# Designing a minibinder against the EF1B exchange domain

A phenylalanine sits on a loop of the target, surrounded by side chains from two helices of an 83-residue minibinder. That target is a eumetazoan protein containing the guanine nucleotide exchange domain of translation elongation factor EF1B beta/delta. All structures and binding outcomes here are computed, not measured.

Target sequence: MASANDEKTKKSVILDVKPWDDETDLVEMEKLVRSVEMDGLAWGGPGQLVPLAFGIQKLQIACIIDGDKVSVDDLIETITEQFEDHVQSVELVAINIL

Starting binder: SNASPAAIALVKSYIEEFLKFFLDLAGNPKDRPLIIRLFEKLIEKSKGVESFQKALENLLERYKKNPGDVDFYISELKKLIAQ

Computed backbone of the complex, before any changes:
Amino acid sequence: MASANDEKTKKSVILDVKPWDDETDLVEMEKLVRSVEMDGLAWGGPGQLVPLAFGIQKLQIACIIDGDKVSVDDLIETITEQFEDHVQSVELVAINIL
Amino acid sequence: SNASPAAIALVKSYIEEFLKFFLDLAGNPKDRPLIIRLFEKLIEKSKGVESFQKALENLLERYKKNPGDVDFYISELKKLIAQ
Repeated sequence: MASANDEKTKKSVILDVKPWDDETDLVEMEKLVRSVEMDGLAWGGPGQLVPLAFGIQKLQIACIIDGDKVSVDDLIETITEQFEDHVQSVELVAINIL
Repeated sequence: SNASPAAIALVKSYIEEFLKFFLDLAGNPKDRPLIIRLFEKLIEKSKGVESFQKALENLLERYKKNPGDVDFYISELKKLIAQ
């Protein structure tokens, strides 16, 4: 049974947060990303550092959103714009209805 | 003056690593600054083989001017690996 209650549209979201280079402080970057607060947003457990190339790593981080309150595009834009010193880009990797 | 077979194989392995991530990143214009940074690191790692270093420097210069020609860069990188 999927719940017929359309008032609850919880979604699990995985984001890739990509730094500018290998000198970017990834611990600080995750701290900054997790500092984002929105009504209907809950961050998951610690993110994973995934190698890209040549010592550059991306942060793969999960959250749960209320789809009625939080737009993934708005979340991505917020992270990218607020933390420009650390965050080069953010990509949606996965989104699943819970 | 001439690079050893071991140096050539090592630089080819770096080009293969770059190509793998280039294929993943090249489709998103937002990733172009990161691709440039990866190119710069590849060039730095190619110092042991001057011909590869010069070819990669020329490719980066072209990429900065015309990053949308993705198939060209894939083809040129594969040619370097195949040498």

The phenylalanine, F54, forms a hydrophobic patch with the target's L52, A53 and I56. The site also includes positive K18 and negative D21 and D22. Every change is made to the binder, and each variant is compared with the working design, the best so far.

## D24E+P33N

Problem: What do a longer acid in helix 1 and an amide in helix 2 do?

Solution: The variant is about level by the score and is not kept. E24 gains a salt bridge to target K58, and N33 rests against target W20 and Q88, which proline only grazes. Extra contacts need not bring an advantage.

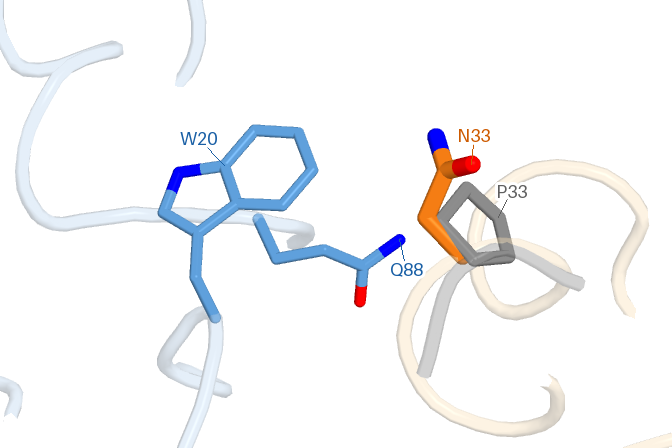
P33N beside target W20 and Q88, with the old side chain gray, the new one orange and target residues blue. Throughout, dashed lines are the polar contacts of just the one model drawn; a bond that most other predictions lack is treated as absent in the text.

## E17D+D31P+R37E

Problem: What happens when three charged interface residues change together?

Solution: The modelled interface deteriorates sharply, and the binder cannot be placed reliably. Originally, E17 hydrogen-bonds to the backbone of target F54, while D31 and R37 form salt bridges with target K18 and D21. Disturbing any of these could be responsible.

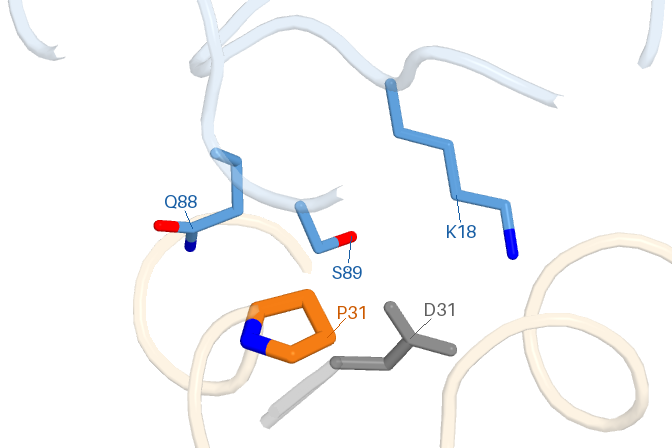
D31P with target K18, Q88 and S89.

## Y14N+L38A

Problem: How do smaller side chains fare beside the hydrophobic patch?

Solution: They are expected to enhance affinity greatly, and this becomes the working design. N14 lies against target F54 as tyrosine did. L38 pressed on target A53 and I56, whereas A38 just brushes F54 and I56. Less bulk may let the loop settle better, though neither change can be credited alone.

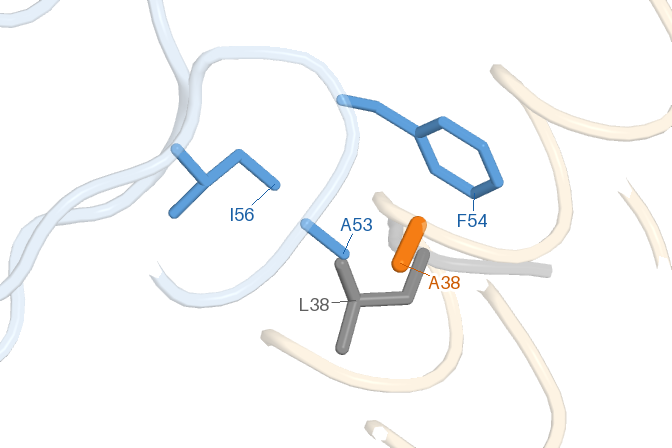
L38A with target A53, F54 and I56.

## R37E+L42A

Problem: What if helix 2 reverses a charge and trims a leucine?

Solution: The result is far inferior by the score. E37 still touches target D21 but brings negative charge close to both D21 and D22, suggesting repulsion. A42 keeps leucine's contact with target F54, though its smaller surface may also matter.

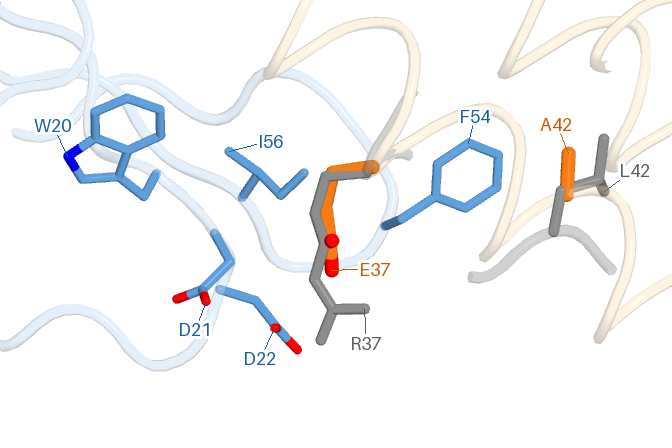
R37E+L42A with target W20, D21, D22, F54 and I56.

## P33V+K45V

Problem: Do two valines suit helix 2?

Solution: They are expected to reduce affinity substantially. V33 sits more firmly on target W20, but V45 loses lysine's contact with target F54. The binder's hydrogen bonds from E17 and D31 also vanish, and new polar contacts from N28 and R37 apparently cannot compensate.

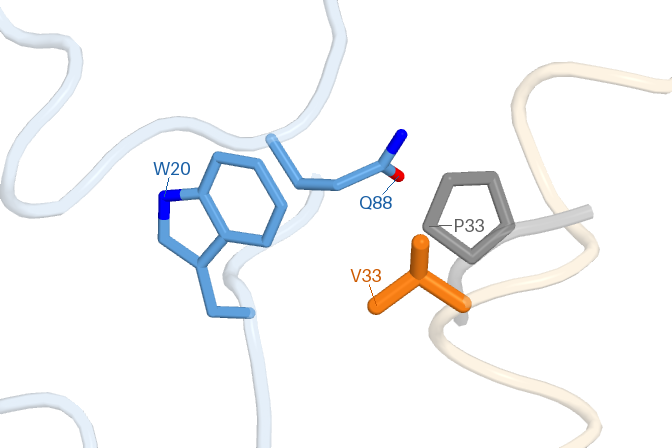
P33V with target W20 and Q88.

## F21Y+P33A

Problem: What follows from adding a ring hydroxyl and replacing the proline?

Solution: The modelled interface deteriorates badly, leaving no dependable binding geometry. F21 normally covers target L52 and A53, where a hydroxyl may be costly to bury. Losing P33, beside target W20, could also contribute.

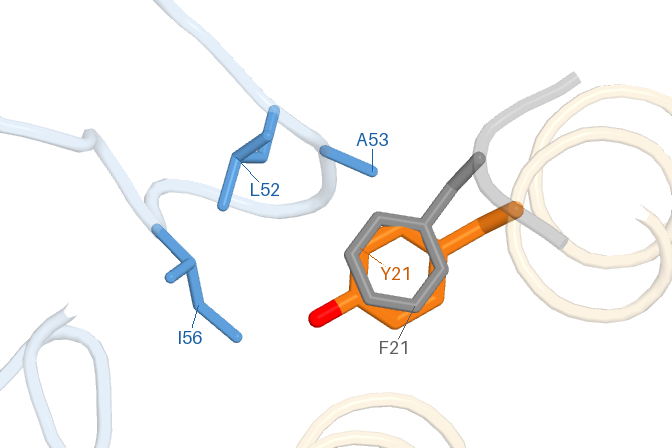
F21Y with target L52, A53 and I56.

## K30Q+A38M

Problem: How does helix 2 respond to one less charge and a bulkier position 38?

Solution: By the score, this variant is far inferior. Q30 preserves the backbone hydrogen bond to target Q88, and M38, like alanine, only skims the hydrophobic patch. The contacts do not explain the drop.

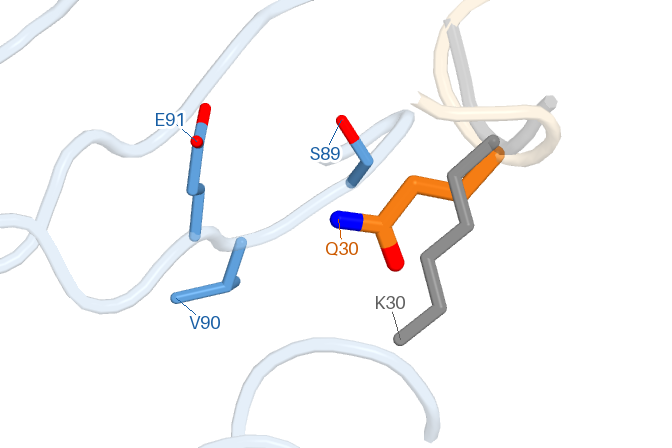
K30Q with target S89, V90 and E91.

## K30E+D31N+P33G

Problem: What comes of reworking the start of helix 2?

Solution: The changes are expected to reduce affinity. N31 hydrogen-bonds to target K18, giving up aspartate's salt bridge there and its bond to target S89. E30 retains the backbone bond to target Q88, which G33 scarcely reaches. The lost charge pair is a plausible cause, as is glycine's flexibility.

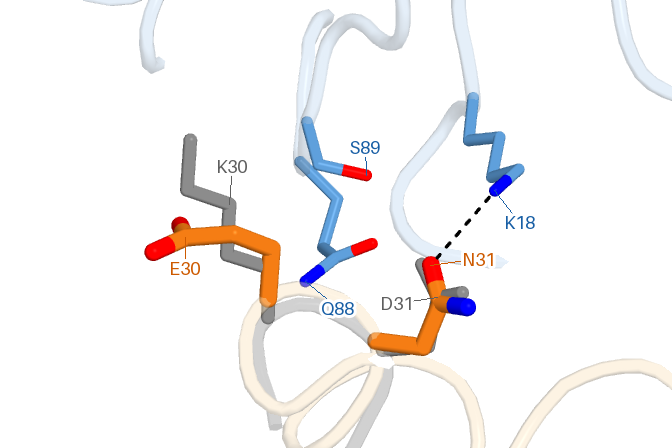
K30E+D31N with target K18, Q88 and S89.

## E17K+D31H

Problem: Can lysine and histidine stand in for two interface acids?

Solution: The modelled interface deteriorates markedly. K17 loses the hydrogen bond to target F54's backbone. H31 leaves target K18 and S89 for E91, which also pairs with binder K30. The new partnerships seem a poor trade.

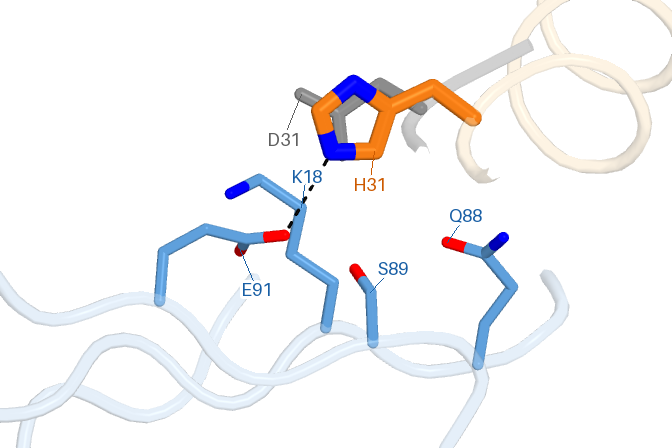
D31H with target K18, Q88, S89 and E91.

## N14Y+A38Q

Problem: What if tyrosine returns to position 14 while position 38 becomes glutamine?

Solution: The variant is far inferior by the score, and its placement is uncertain. N14 and A38 both border target F54, so the result fits the idea that this loop needs room.

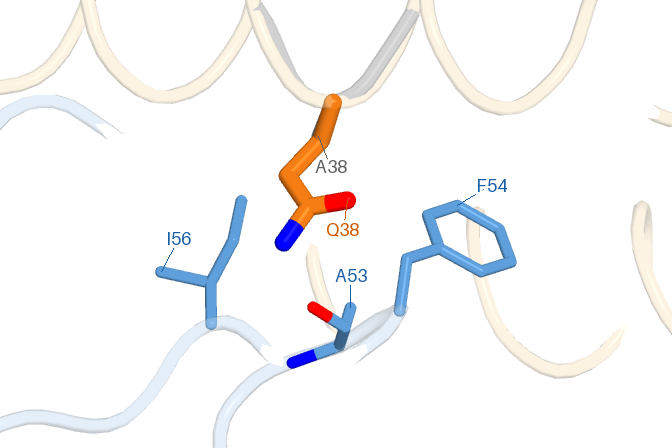
A38Q, laid onto the working design's pose, with target A53, F54 and I56.

## D31T+K41R

Problem: How do threonine and arginine perform at two charged sites in helix 2?

Solution: Together they are expected to reduce affinity greatly, and no convincing complex emerges. Threonine cannot reproduce D31's salt bridge to target K18. Arginine keeps K41's charge but may fit less well among target D22, F54 and I56.

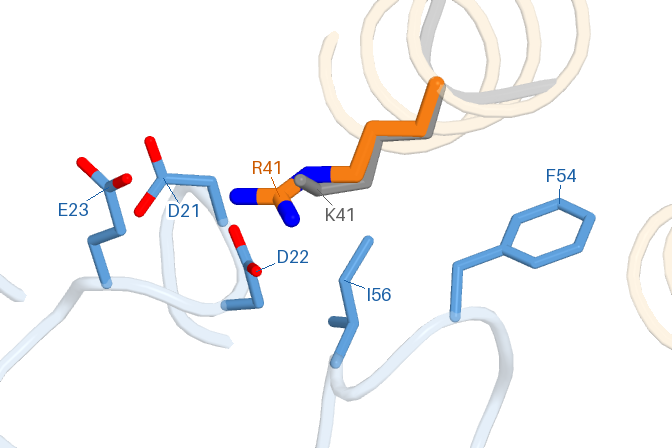
K41R, laid onto the working design's pose, with target D21, D22, E23, F54 and I56.

## E17R+K41L

Problem: What do arginine and leucine offer around target F54?

Solution: The modelled interface deteriorates. L41 keeps lysine's packing but not its salt bridge to target D22, although binder R37 now forms one. R17 hardly meets F54 and lacks glutamate's hydrogen bond to its backbone. Either loss could matter.

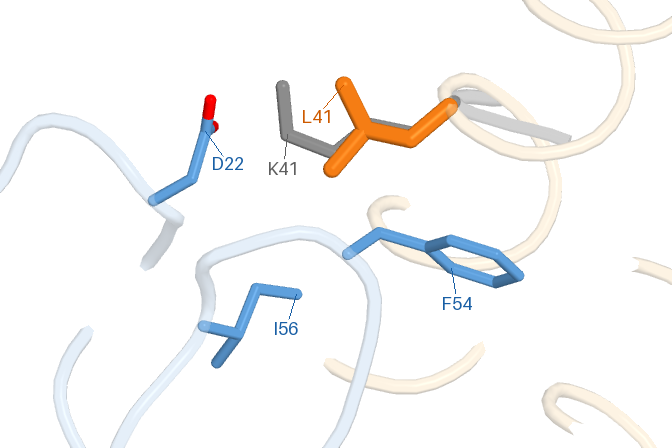
K41L with target D22, F54 and I56.

## E17Q+R37Q

Problem: What happens when two charges become neutral glutamines?

Solution: The pair is far inferior by the score. Q17 stays against target A53 and F54 without the hydrogen bond, and Q37 has only glancing contact with target D21 and W20. At position 17, similar shape may not be enough.

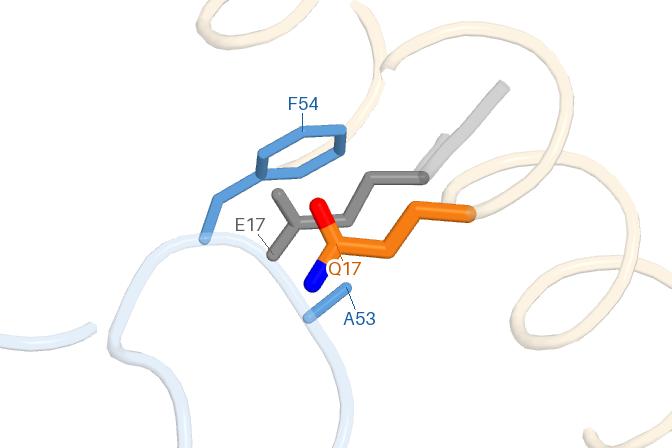
E17Q with target A53 and F54.

## R37K+L56A

Problem: What about a different positive residue in helix 2 and an alanine in helix 3?

Solution: The modelled interface improves, and both changes join the working design. K37 lies against target D21 as arginine did, keeping positive charge by the acidic loop. Binder position 56 has no lasting target contact before or after, so the contacts leave the gain unexplained.

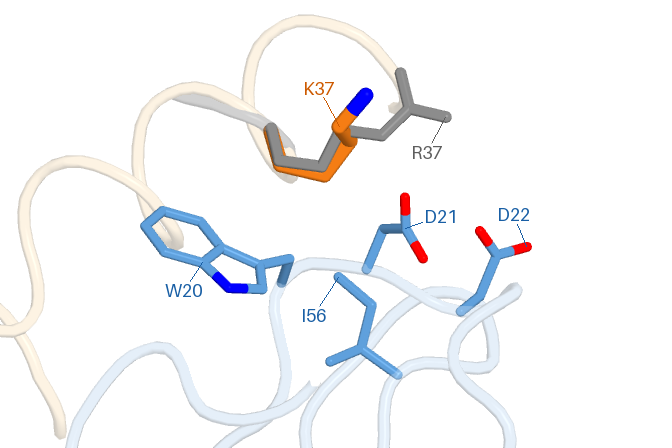
R37K with target W20, D21, D22 and I56.

## L10E+D31E+I43V

Problem: How does a longer acid at position 31 fare alongside two changes outside the interface?

Solution: The variant is superior by the score, and all three changes carry forward. E31 keeps the salt bridge to target K18 and the hydrogen bond to S89, still near the like-charged E91. Binder L25 now also meets K18. That may help, but effects from E10 and V43 cannot be separated out.

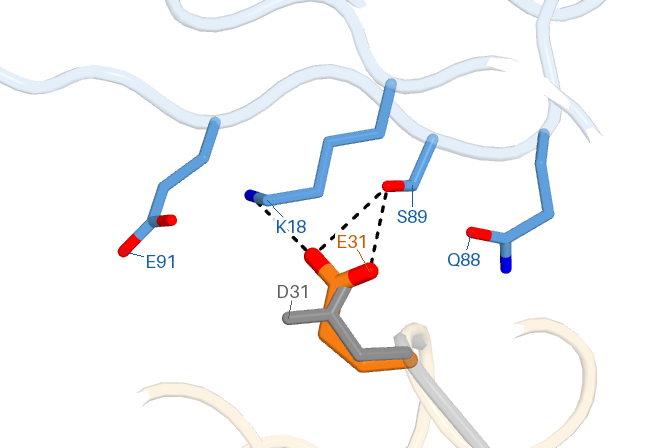
D31E with target K18, Q88, S89 and E91.

## F18V+L34H

Problem: What if one hydrophobic residue shrinks and another turns polar?

Solution: This is expected to reduce affinity severely, and no reliable arrangement is found. In the working design, F18 rests on target F54 and L34 spans target K18 and I56. The changes probably disrupt this nonpolar packing.

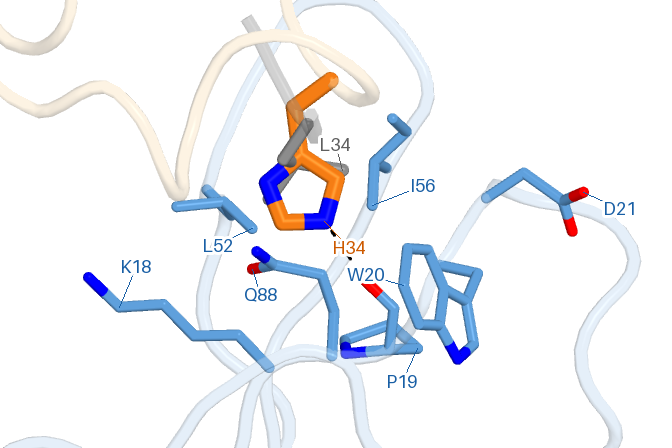
L34H amid target residues including K18, W20, L52 and I56.

## L25F+K37E

Problem: How does a new aromatic ring combine with a charge reversal?

Solution: The modelled interface deteriorates steeply. F25 keeps leucine's contact with target K18 and adds L52, but E37 puts an acid beside target D21 and D22 where lysine stood. Repulsion is again the likely explanation.

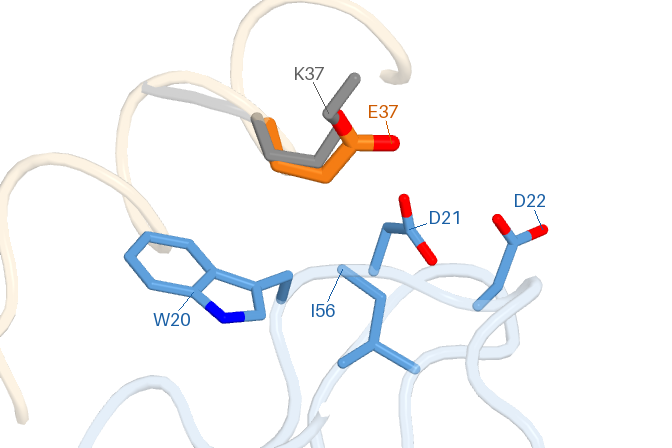
K37E with target W20, D21, D22 and I56.

## What this target wants

The best design carries L10E+Y14N+D31E+R37K+L38A+I43V+L56A. It is far superior to the start by the score, and its interface is predicted with confidence.

Final binder: SNASPAAIAEVKSNIEEFLKFFLDLAGNPKERPLIIKAFEKLVEKSKGVESFQKAAENLLERYKKNPGDVDFYISELKKLIAQ

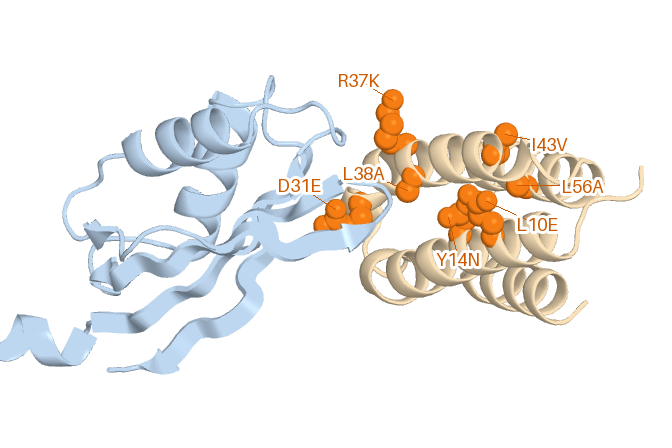
The final complex, with the target pale blue, the binder pale orange and side chains that differ from the start as orange spheres.

The predictions favor a close but uncrowded fit around the target's hydrophobic patch. Binder F18, L42 and K45 surround F54, F21 covers L52 and A53, and L34 reaches I56. Smaller residues, asparagine and alanine, are preferred together at binder positions 14 and 38.

Around this patch, they favor matched polar partners: glutamate at binder position 17 for the F54 backbone, an acid at 31 for target K18 and S89, and lysines at 37 and 41 for target D21 and D22. At the edge, binder P33 meets target W20 and Q88, and the backbone of K30 bonds to Q88.

Because changes came in groups, these individual preferences are inferences. With that caution, the predictions argue against an acid at binder position 37, renewed bulk at 14 and 38, smaller or more polar residues at 18, 21 and 34, and trading away the polar contacts at 17, 31 and 41.